A lysine on a helix of the target, a SnoaL-like domain-containing protein from Pseudomonadota, stands out in a site made largely of prolines and other nonpolar residues. The binder is an antibody Fv, numbered sequentially along each chain. Every structure here is predicted, and every statement about binding is inferred from those models, with nothing measured.

Target sequence: MSDAVTDYDHLLRSNLNRVFNERDPAKREAAIAELFVETPVMFEPTDIVQGRDAISQVAGQLLQKFGADFAFVPIATAVGHHGLARLAWQAGPRGGPVAVTGADVAEIVDGRIARLWVLLDPPT

Starting design: VH: QVQLQESGPGLVKPSQTLSLTCSFSGFSLSTFGDTVGWIRQPSGKGLEWLAHIDFQDDKYYNPSLKSRLTISKDTSKNQVSLKITSVTAADTAVYFCAHMNFFLRVFDYWGQGTLVTVSS VL: DIQMTQSTSSLSASVGDRVTITCRASQSVKGYLNWYQQKPGKAVKLLIYYAKYLQSGVPSRFSGSGSGTDYTLTISSLQQEDFATYFCQQVYTLPLTFGQGTKLEIK

This is the structural model for those sequences.
């Protein structure tokens, strides 16, 4: 697999940091245009989010709902092959306790995220 | 604008089943991250977490009462129900329902509470 | 189960006083600690989450601190509306457990 086409870790970390941790809508939308295909789909536990604009709105609303210090942090290097990748993460207030853990699973087409599954771990 | 209100029987005889309903507005239990829980407070005592049910229909019970508790939701009615079987005088308390932020694990909006007395 | 202890059940103070309410856990809760205010006839109100973060709409005279097993809620200048019962709660592990409460009364 080539270095540039198969850098799954960089792509999924960039999604966490530049989309789901980004509170500025203009910066987040620019990152979505770089990282996602033109018509992406995101699968959340209770909803299907279709399109770049809808993904941006959901990310912004989630960050606003959970407070100014809430962030997603990768907890391992992503693993992937053949256009499928997984990145484990944790979330909570920055510098505070871990509130939840989960994983992103992504289908990658031509170096961009086409479909994204957000999987939440049960609380322990 | 989040509001929750408990309703219950007021008086229940020992050994019967206590049924409580939480009616709420300003959020939905089908929405990502929203959770409802039940907490009780016996007279002059502290608060005891009983159970909560989340947006994925996962249920969490206080282990000390788990065999007697059943929590369920009706998303179309914006209601959560709690049943407690085989009640005794120790179950006499004010019962609260509350919204919980799933990710922060905080009860950020509470109902006023409803008194339930277990008496012969 | 993690037991939460508020050793002072009742505390008398005057308007303008600095008040500190303490909470101790039976084992470390690693900052997973909330504070609530309860007044008769009113819904319980969240004040502080994760030991130190102020809930939106809560006055800045309220603050939280602590780590490990020992936590405090401080009211820097007591107001008439602050006379209430205060509860701590750990959210580190299930079952979620509360302290017994500290009633703050007018001196």
């Amino acid at each position: 697999m080539s270095d540039a086409v198969t850098d799954y870790d960089h792509l999924l970390r960039s999604n966490l940091n530049r989309v789901f941790n980004e509170r500025d809508p203009a910066k987040r939308e620019a990152a979505i245009a770089e990282l996602f295909v033109e018509t992406p789909v995101m699968f959340e536990p209770t909803d299907i989010v279709q399109g770049r604009d809808a993904i941006s709105q959901v990310a912004g609303q989630l960050l606003q709902k959970f407070g100014a210090d809430f962030a997603f942090v990768p907890i391992a290097t992503a693993v992937g092959h053949h256009g499928l990748a997984r990145l484990a993460w944790q979330a909570g207030p920055r510098g505070g306790p871990v509130a939840v853990t989960g994983a992103d699973v992504a289908e990658i087409v031509d170096g961009r995220i086409a479909r994204l599954w957000v999987l939440l771990d049960p609380p322990t | 604008q989040v509001q929750l209100q408990e309703s219950g029987p007021g008086l229940v005889k020992p050994s019967q089943t206590l049924s409580l309903t939480c009616s709420f507005s300003g959020f939905s239990l089908s929405t990502f991250g929203d959770t409802v829980g039940w907490i009780r407070q016996p007279s002059g005592k502290g608060l005891e977490w009983l159970a909560h049910i989340d947006f994925q229909d996962d249920k969490y019970y206080n282990p000390s009462l788990k065999s007697r508790l059943t929590i369920s939701k009706d998303t179309s009615k914006n209601q959560v129900s709690l049943k407690i079987t085989s009640v005794t005088a120790a179950d006499t308390a004010v019962y609260f329902c509350a919204h919980m932020n799933f990710f922060l694990r905080v009860f950020d909006y509470w109902g006023q509470g409803t008194l339930v007395t277990v008496s012969s | 189960d993690i037991q939460m202890t508020q050793s002072t059940s009742s505390l008398s103070a005057s308007v303008g006083d600095r008040v500190t309410i303490t909470c101790r856990a039976s084992q470390s809760v690693k900052g997973y600690l909330n504070w609530y205010q309860q007044k008769p006839g009113k819904a319980v109100k969240l004040l502080i989450y994760y030991a130190k973060y102020l809930q939106s709409g809560v006055p800045s005279r309220f603050s939280g601190s602590g780590s490990g097993t020992d936590y405090t809620l401080t009211i820097s200048s007591l107001q008439q509306e602050d006379f209430a019962t205060y509860f701590c709660q750990q959210v580190y592990t299930l079952p979620l457990t509360f302290g017994q409460g500290t009633k703050l009364e007018i001196k």

Binder residues are labelled heavy or light, and unlabelled residues belong to the target. In the starting model, that lysine, Lys65, forms a salt bridge with heavy Asp34 and a hydrogen bond with the backbone of heavy Phe32. Heavy-chain phenylalanines cover the surface around Leu120, while light-chain tyrosines line the stretch from Pro93 to Ala99. Each design is built on the reference, the best design so far, and compared with it.

## Design 1: light L94T

The light L94T variant's predicted affinity is lower than that of the starting reference. Light Leu94, in CDR-L3, has no steady hold on the target, yet the threonine variant cannot be placed with confidence. The contacts do not explain the loss.

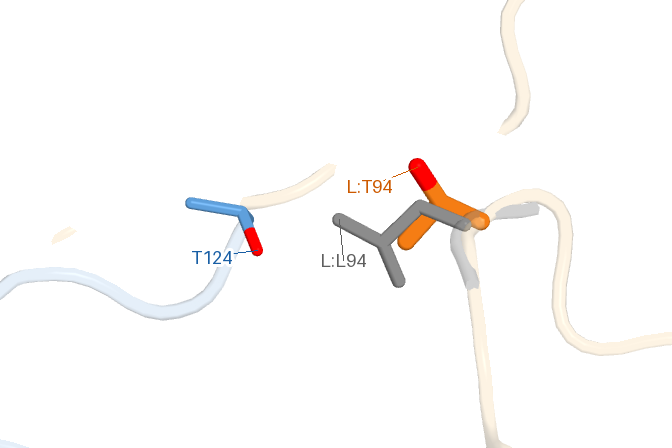
Light L94T near Thr124, overlaid on the earlier design's pose, with the old side chain gray, the new one orange and target residues blue. Each close-up shows one of several predicted models, with close polar atoms joined by dashes; a bond that most other predictions lack is treated as absent in the text.

## Design 2: heavy F103L

The heavy F103L mutation reduces predicted affinity. Heavy Phe103 reaches from CDR-H3 into a hydrophobic patch of Phe66, Phe70, Val100 and Leu120, and with leucine the pose becomes uncertain. Leucine is also nonpolar, but probably cannot cover the patch as a broad ring does.

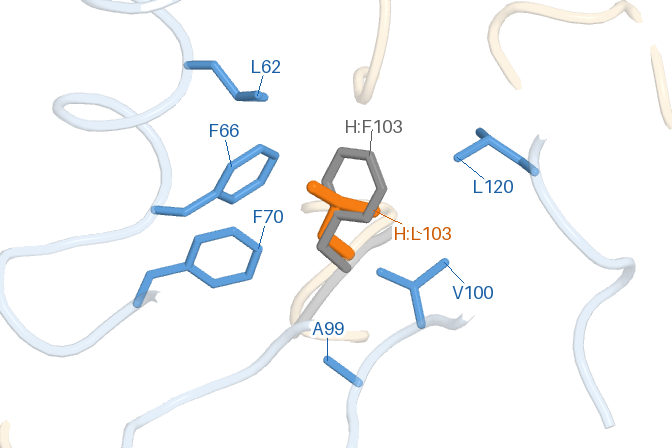
Heavy F103L among Leu62, Phe66, Phe70, Val100 and Leu120.

## Design 3: light K30L

With light K30L in place, the binder is predicted to underperform the reference. Light Lys30, in CDR-L1, only grazes Pro97, and the leucine variant has no reliable pose. So faint a contact leaves the cause unclear.

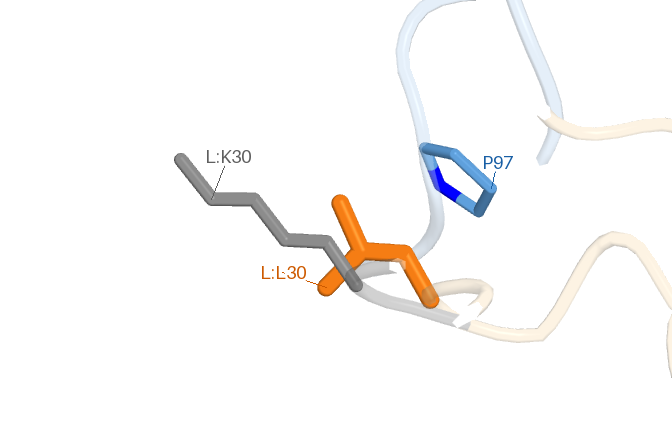
Light K30L beside Pro97.

## Design 4: heavy F32M

Following heavy F32M, the Fv is predicted to bind far more strongly, and it becomes the reference. Methionine at this CDR-H1 position keeps the ring's packing against Glu44, Pro45, Leu62 and Leu120, along with the backbone hydrogen bond to Lys65.

The differences lie elsewhere. Heavy Asn101 trades packing on Phe66 for a hydrogen bond to the Lys65 backbone, and heavy Arg105 gains one to the Ala99 backbone. Heavy Phe103 exchanges Phe70 for Leu62, and heavy Phe55 leaves Thr46. A flexible side chain may fit this spot more easily than a rigid ring, letting neighbouring loops settle.

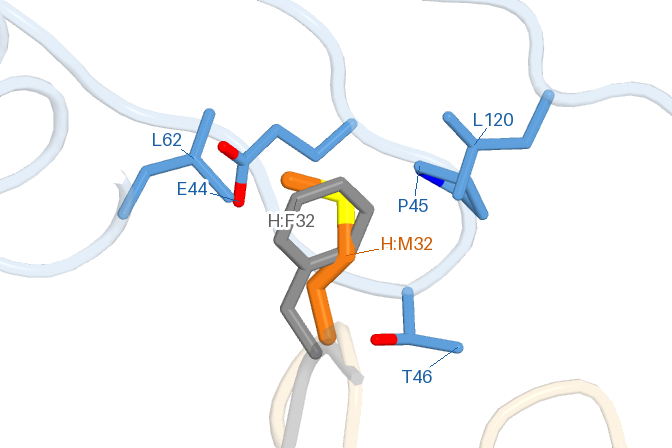
Heavy F32M with Glu44, Pro45, Thr46, Leu62 and Leu120.

## Design 5: heavy V106T and light P95S

Should the binder carry heavy V106T and light P95S, its affinity is expected to rise, and both mutations join the reference. Neither position, in CDR-H3 and CDR-L3 respectively, touches the target consistently before or after. Light Leu94 now rests against Thr124, while heavy Arg105 loses its bond to Ala99. An indirect effect on loop shape is plausible, but neither mutation can be credited alone.

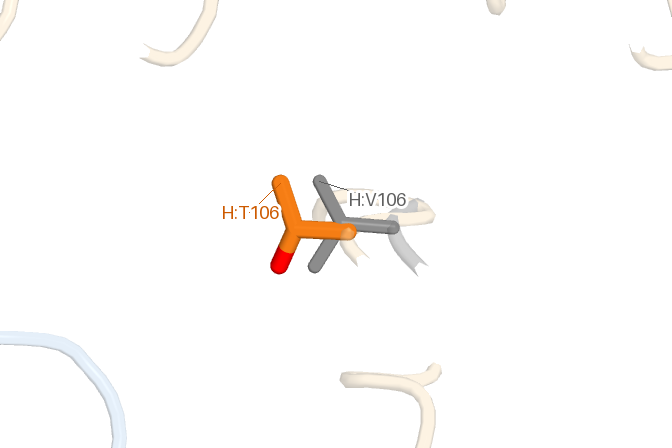
Heavy V106T, with no target residue close enough to draw.

## Design 6: heavy M32Y

The binder with heavy M32Y is a far weaker predicted hit than the reference. Tyrosine retains Pro45, Leu62, Leu120 and the backbone bond to Lys65, losing only Glu44. Since phenylalanine also ranks below methionine, an aromatic ring may be too bulky or rigid here.

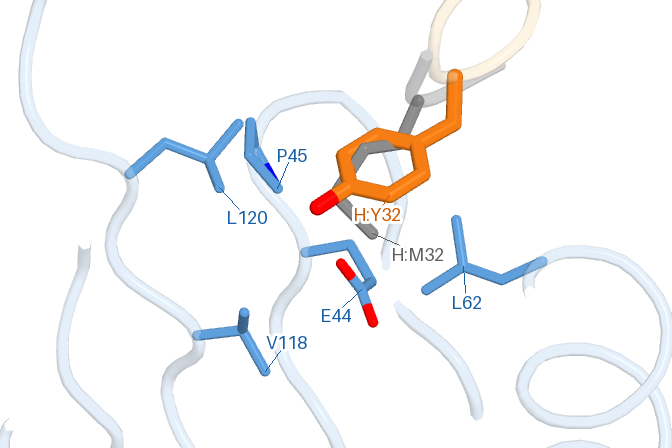
Heavy M32Y with Glu44, Pro45, Leu62, Val118 and Leu120.

## Design 7: heavy F55I and light Y32N

For the variant with heavy F55I and light Y32N, computed affinity is far below that of the reference. Beforehand, heavy Phe55 in CDR-H2 lies against Pro45 and Thr46. Light Tyr32 in CDR-L1 covers Pro97 and Val98 and hydrogen-bonds to the Val98 backbone. No dependable pose remains afterwards. Aromatic rings stack well on prolines, so either loss could matter.

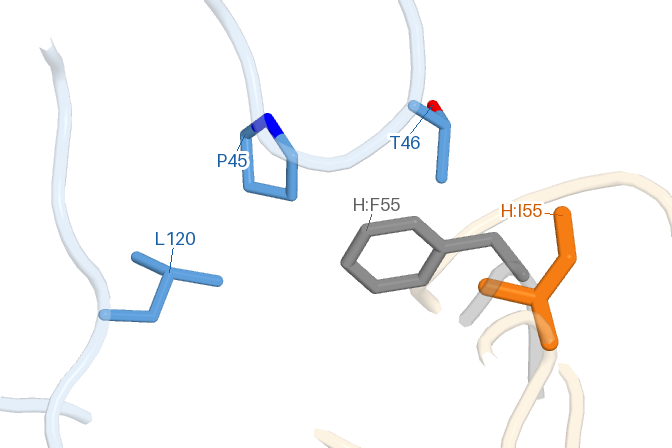
Heavy F55I near Pro45, Thr46 and Leu120.

## Design 8: heavy M32Y and light Y32M

Together, heavy M32Y and light Y32M reduce modelled affinity. Heavy Tyr32 keeps all of methionine's contacts this time, whereas light Met32 holds Pro97 but loses both the packing and the hydrogen bond at Val98. The contacts do not show why the pair fares less badly than heavy M32Y alone.

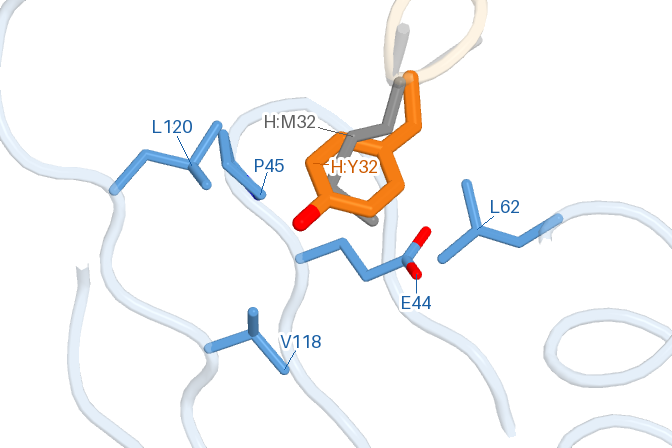
Heavy M32Y among Glu44, Pro45, Leu62, Val118 and Leu120.

## Design 9: light Y32W

With light Y32W in place, the binder falls behind the reference in the prediction. Tryptophan keeps Pro97 and reaches Ala99, but gives up Val98 and its hydrogen bond. Light Tyr50 also loses Ala99, and light Leu94 loses Thr124. Aromaticity alone seems insufficient, and tyrosine's size and hydroxyl probably suit this loop better.

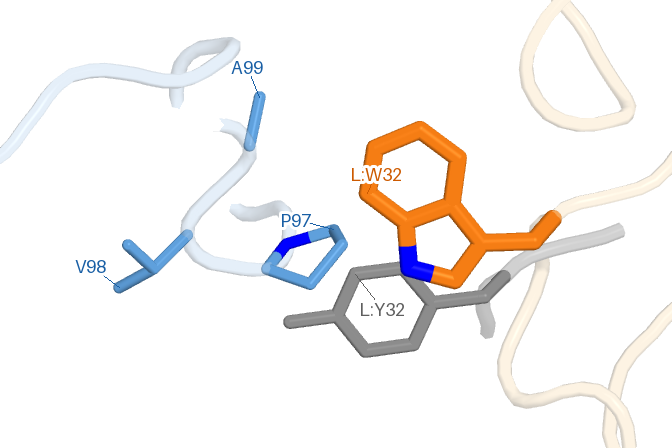
Light Y32W beside Pro97, Val98 and Ala99.

## Design 10: heavy N101D

Following heavy N101D, predicted binding is far weaker. Heavy Asn101, in CDR-H3, sits against Phe66, and with aspartate the complex is no longer modelled confidently. The side chains are nearly identical in shape, so the likely cost is burying a negative charge beside a nonpolar ring, or losing the amide's hydrogen-bond donor.

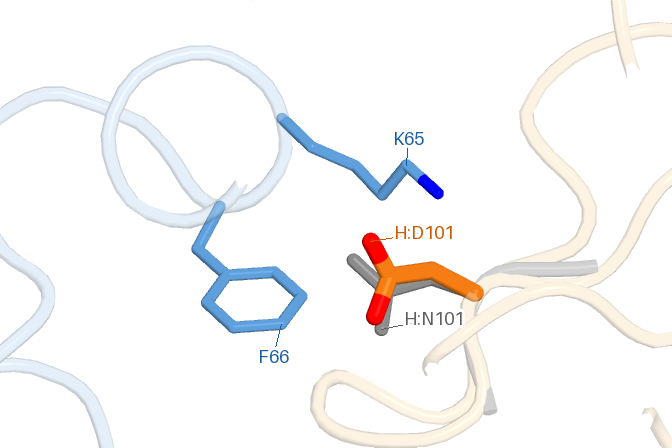
Heavy N101D beside Lys65 and Phe66.

## Design 11: heavy F102H

If the binder carries heavy F102H, its affinity is expected to fall. Heavy Phe102, in CDR-H3, packs against Pro123, which histidine merely brushes. The smaller, more polar ring presumably makes a poorer partner for proline.

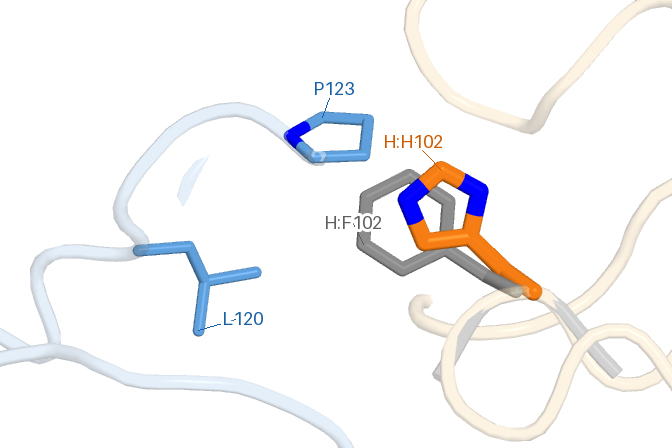
Heavy F102H near Leu120 and Pro123.

## Design 12: heavy L104S

The binder with heavy L104S is computed to be a much weaker hit than the reference. This CDR-H3 leucine only skims Ala99, and serine makes similarly faint contact with Phe70. That does not account for so large a drop, though nonpolar bulk here might support the loop.

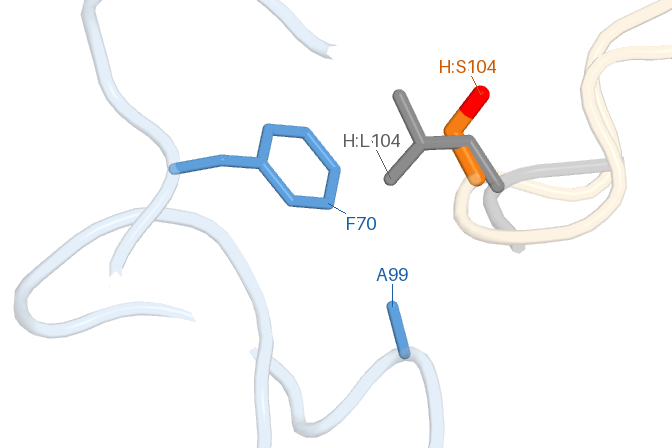
Heavy L104S with Phe70 and Ala99.

## Design 13: heavy M32E and heavy L104R

The variant with heavy M32E and heavy L104R has far lower predicted affinity than the reference. Heavy Met32 normally nestles against Glu44, Pro45, Leu62 and Leu120, and heavy Leu104 lies near Ala99, but the variant finds no convincing pose. Glutamate would probably be unfavorable among leucines and beside another acid, although the arginine may contribute too.

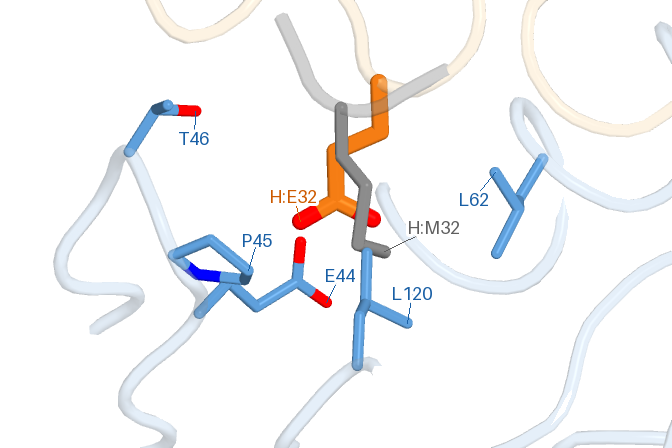
Heavy M32E with Glu44, Pro45, Thr46, Leu62 and Leu120.

## Design 14: heavy T35A

The heavy T35A mutation enhances predicted affinity and is carried into the reference. Neither threonine nor alanine at this CDR-H1 position makes lasting contact with the target, so contacts offer no explanation. A smaller side chain may ease packing within the antibody.

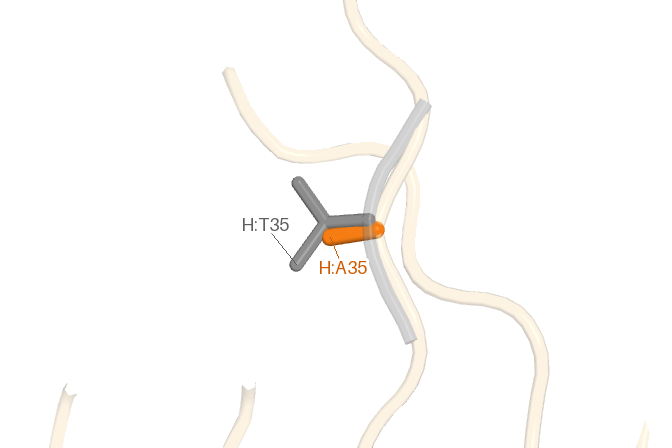
Heavy T35A, with no target residue near enough to show.

## Design 15: heavy F55Y and heavy Q56E

With heavy F55Y and heavy Q56E in place, the binder is predicted to underperform the reference by a wide margin. In the current reference, heavy Phe55 meets Leu120 and heavy Gln56 meets Pro45, while the variant's placement is uncertain. The added hydroxyl and charge may suit these nonpolar partners poorly, but their effects cannot be separated.

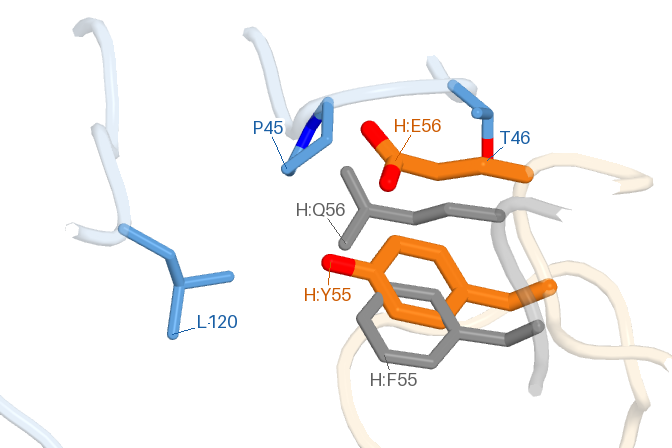
Heavy F55Y and heavy Q56E near Pro45, Thr46 and Leu120.

## Design 16: heavy D57G

Following heavy D57G, the Fv is predicted to bind about as strongly as before, and the reference stays unchanged. This CDR-H2 position does not steadily engage the target with either residue, which may explain its tolerance. Elsewhere, heavy Asn101 swaps its Phe66 contact for a hydrogen bond to the Lys65 backbone.

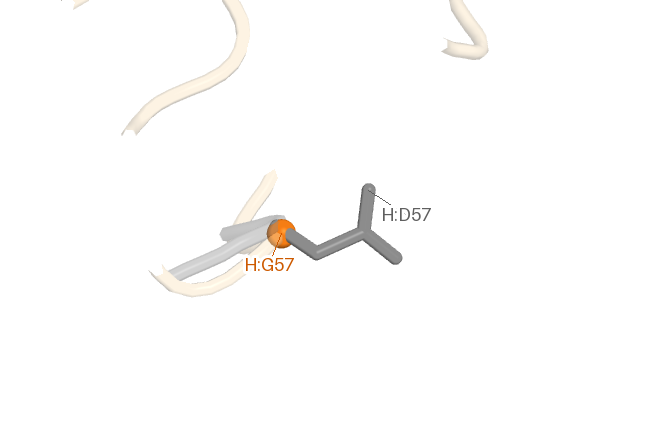
Heavy D57G, with no target residue within drawing distance.

## Design 17: heavy M32L

Should the binder carry heavy M32L, its affinity is expected to hold roughly steady, so the reference keeps methionine. Leucine packs against Pro45 in place of Glu44, Leu62 and Leu120, and preserves the backbone bond to Lys65. A nonpolar, nonaromatic side chain seems to matter more than its exact partners.

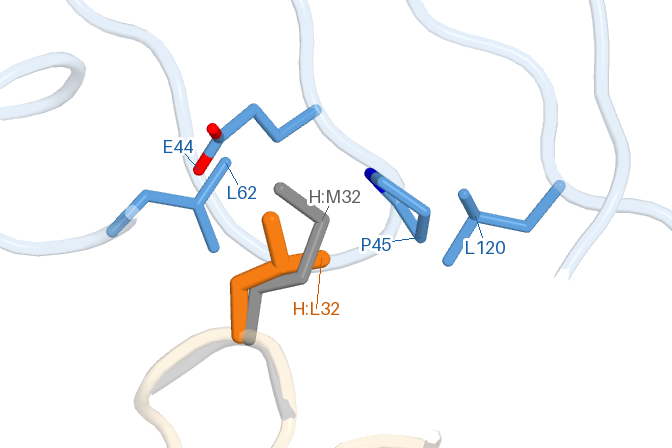
Heavy M32L with Glu44, Pro45, Leu62 and Leu120.

## What the predictions favor

Design 14 is the best overall and ranks far above the start in predicted binding. It carries heavy F32M, heavy T35A, heavy V106T and light P95S.

Final design: VH: QVQLQESGPGLVKPSQTLSLTCSFSGFSLSTMGDAVGWIRQPSGKGLEWLAHIDFQDDKYYNPSLKSRLTISKDTSKNQVSLKITSVTAADTAVYFCAHMNFFLRTFDYWGQGTLVTVSS VL: DIQMTQSTSSLSASVGDRVTITCRASQSVKGYLNWYQQKPGKAVKLLIYYAKYLQSGVPSRFSGSGSGTDYTLTISSLQQEDFATYFCQQVYTLSLTFGQGTKLEIK

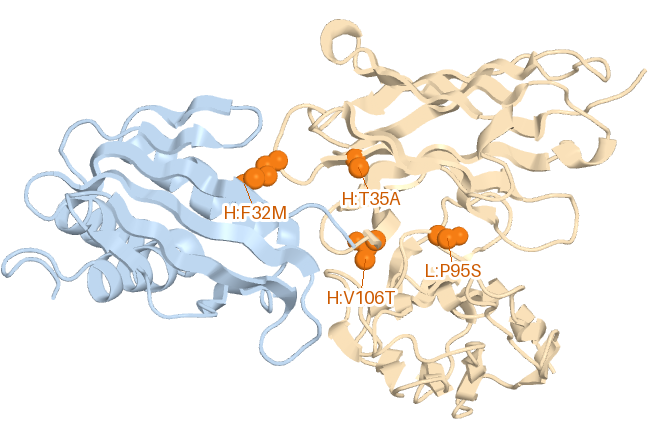
The whole final complex, with the target pale blue, the binder pale orange and side chains that differ from the start as orange spheres.

The final interface is modelled with confidence. The predictions favor methionine or leucine at heavy 32, phenylalanine at heavy 103 against Phe66, Val100 and Leu120, and phenylalanine at heavy 102 against Pro123. Beside Phe66, they prefer neutral asparagine at heavy 101 and leucine at heavy 104. At light 32 they favor tyrosine, which both covers Pro97 and bonds to the Val98 backbone. Away from the contacts, they favor heavy Ala35 and the pairing of heavy Thr106 with light Ser95.

Heavy Phe55 and heavy Gln56 look worth keeping, though they are changed only in double mutants. The heavy Asp34 salt bridge to Lys65 persists, as does the packing of light Tyr50 and light Tyr53 on Pro93, but no design tests them.

The predictions disfavor aromatic rings at heavy 32, smaller or more polar side chains at heavy 102 to 104, the mutations light K30L and light L94T, and new charges facing the nonpolar parts of the site.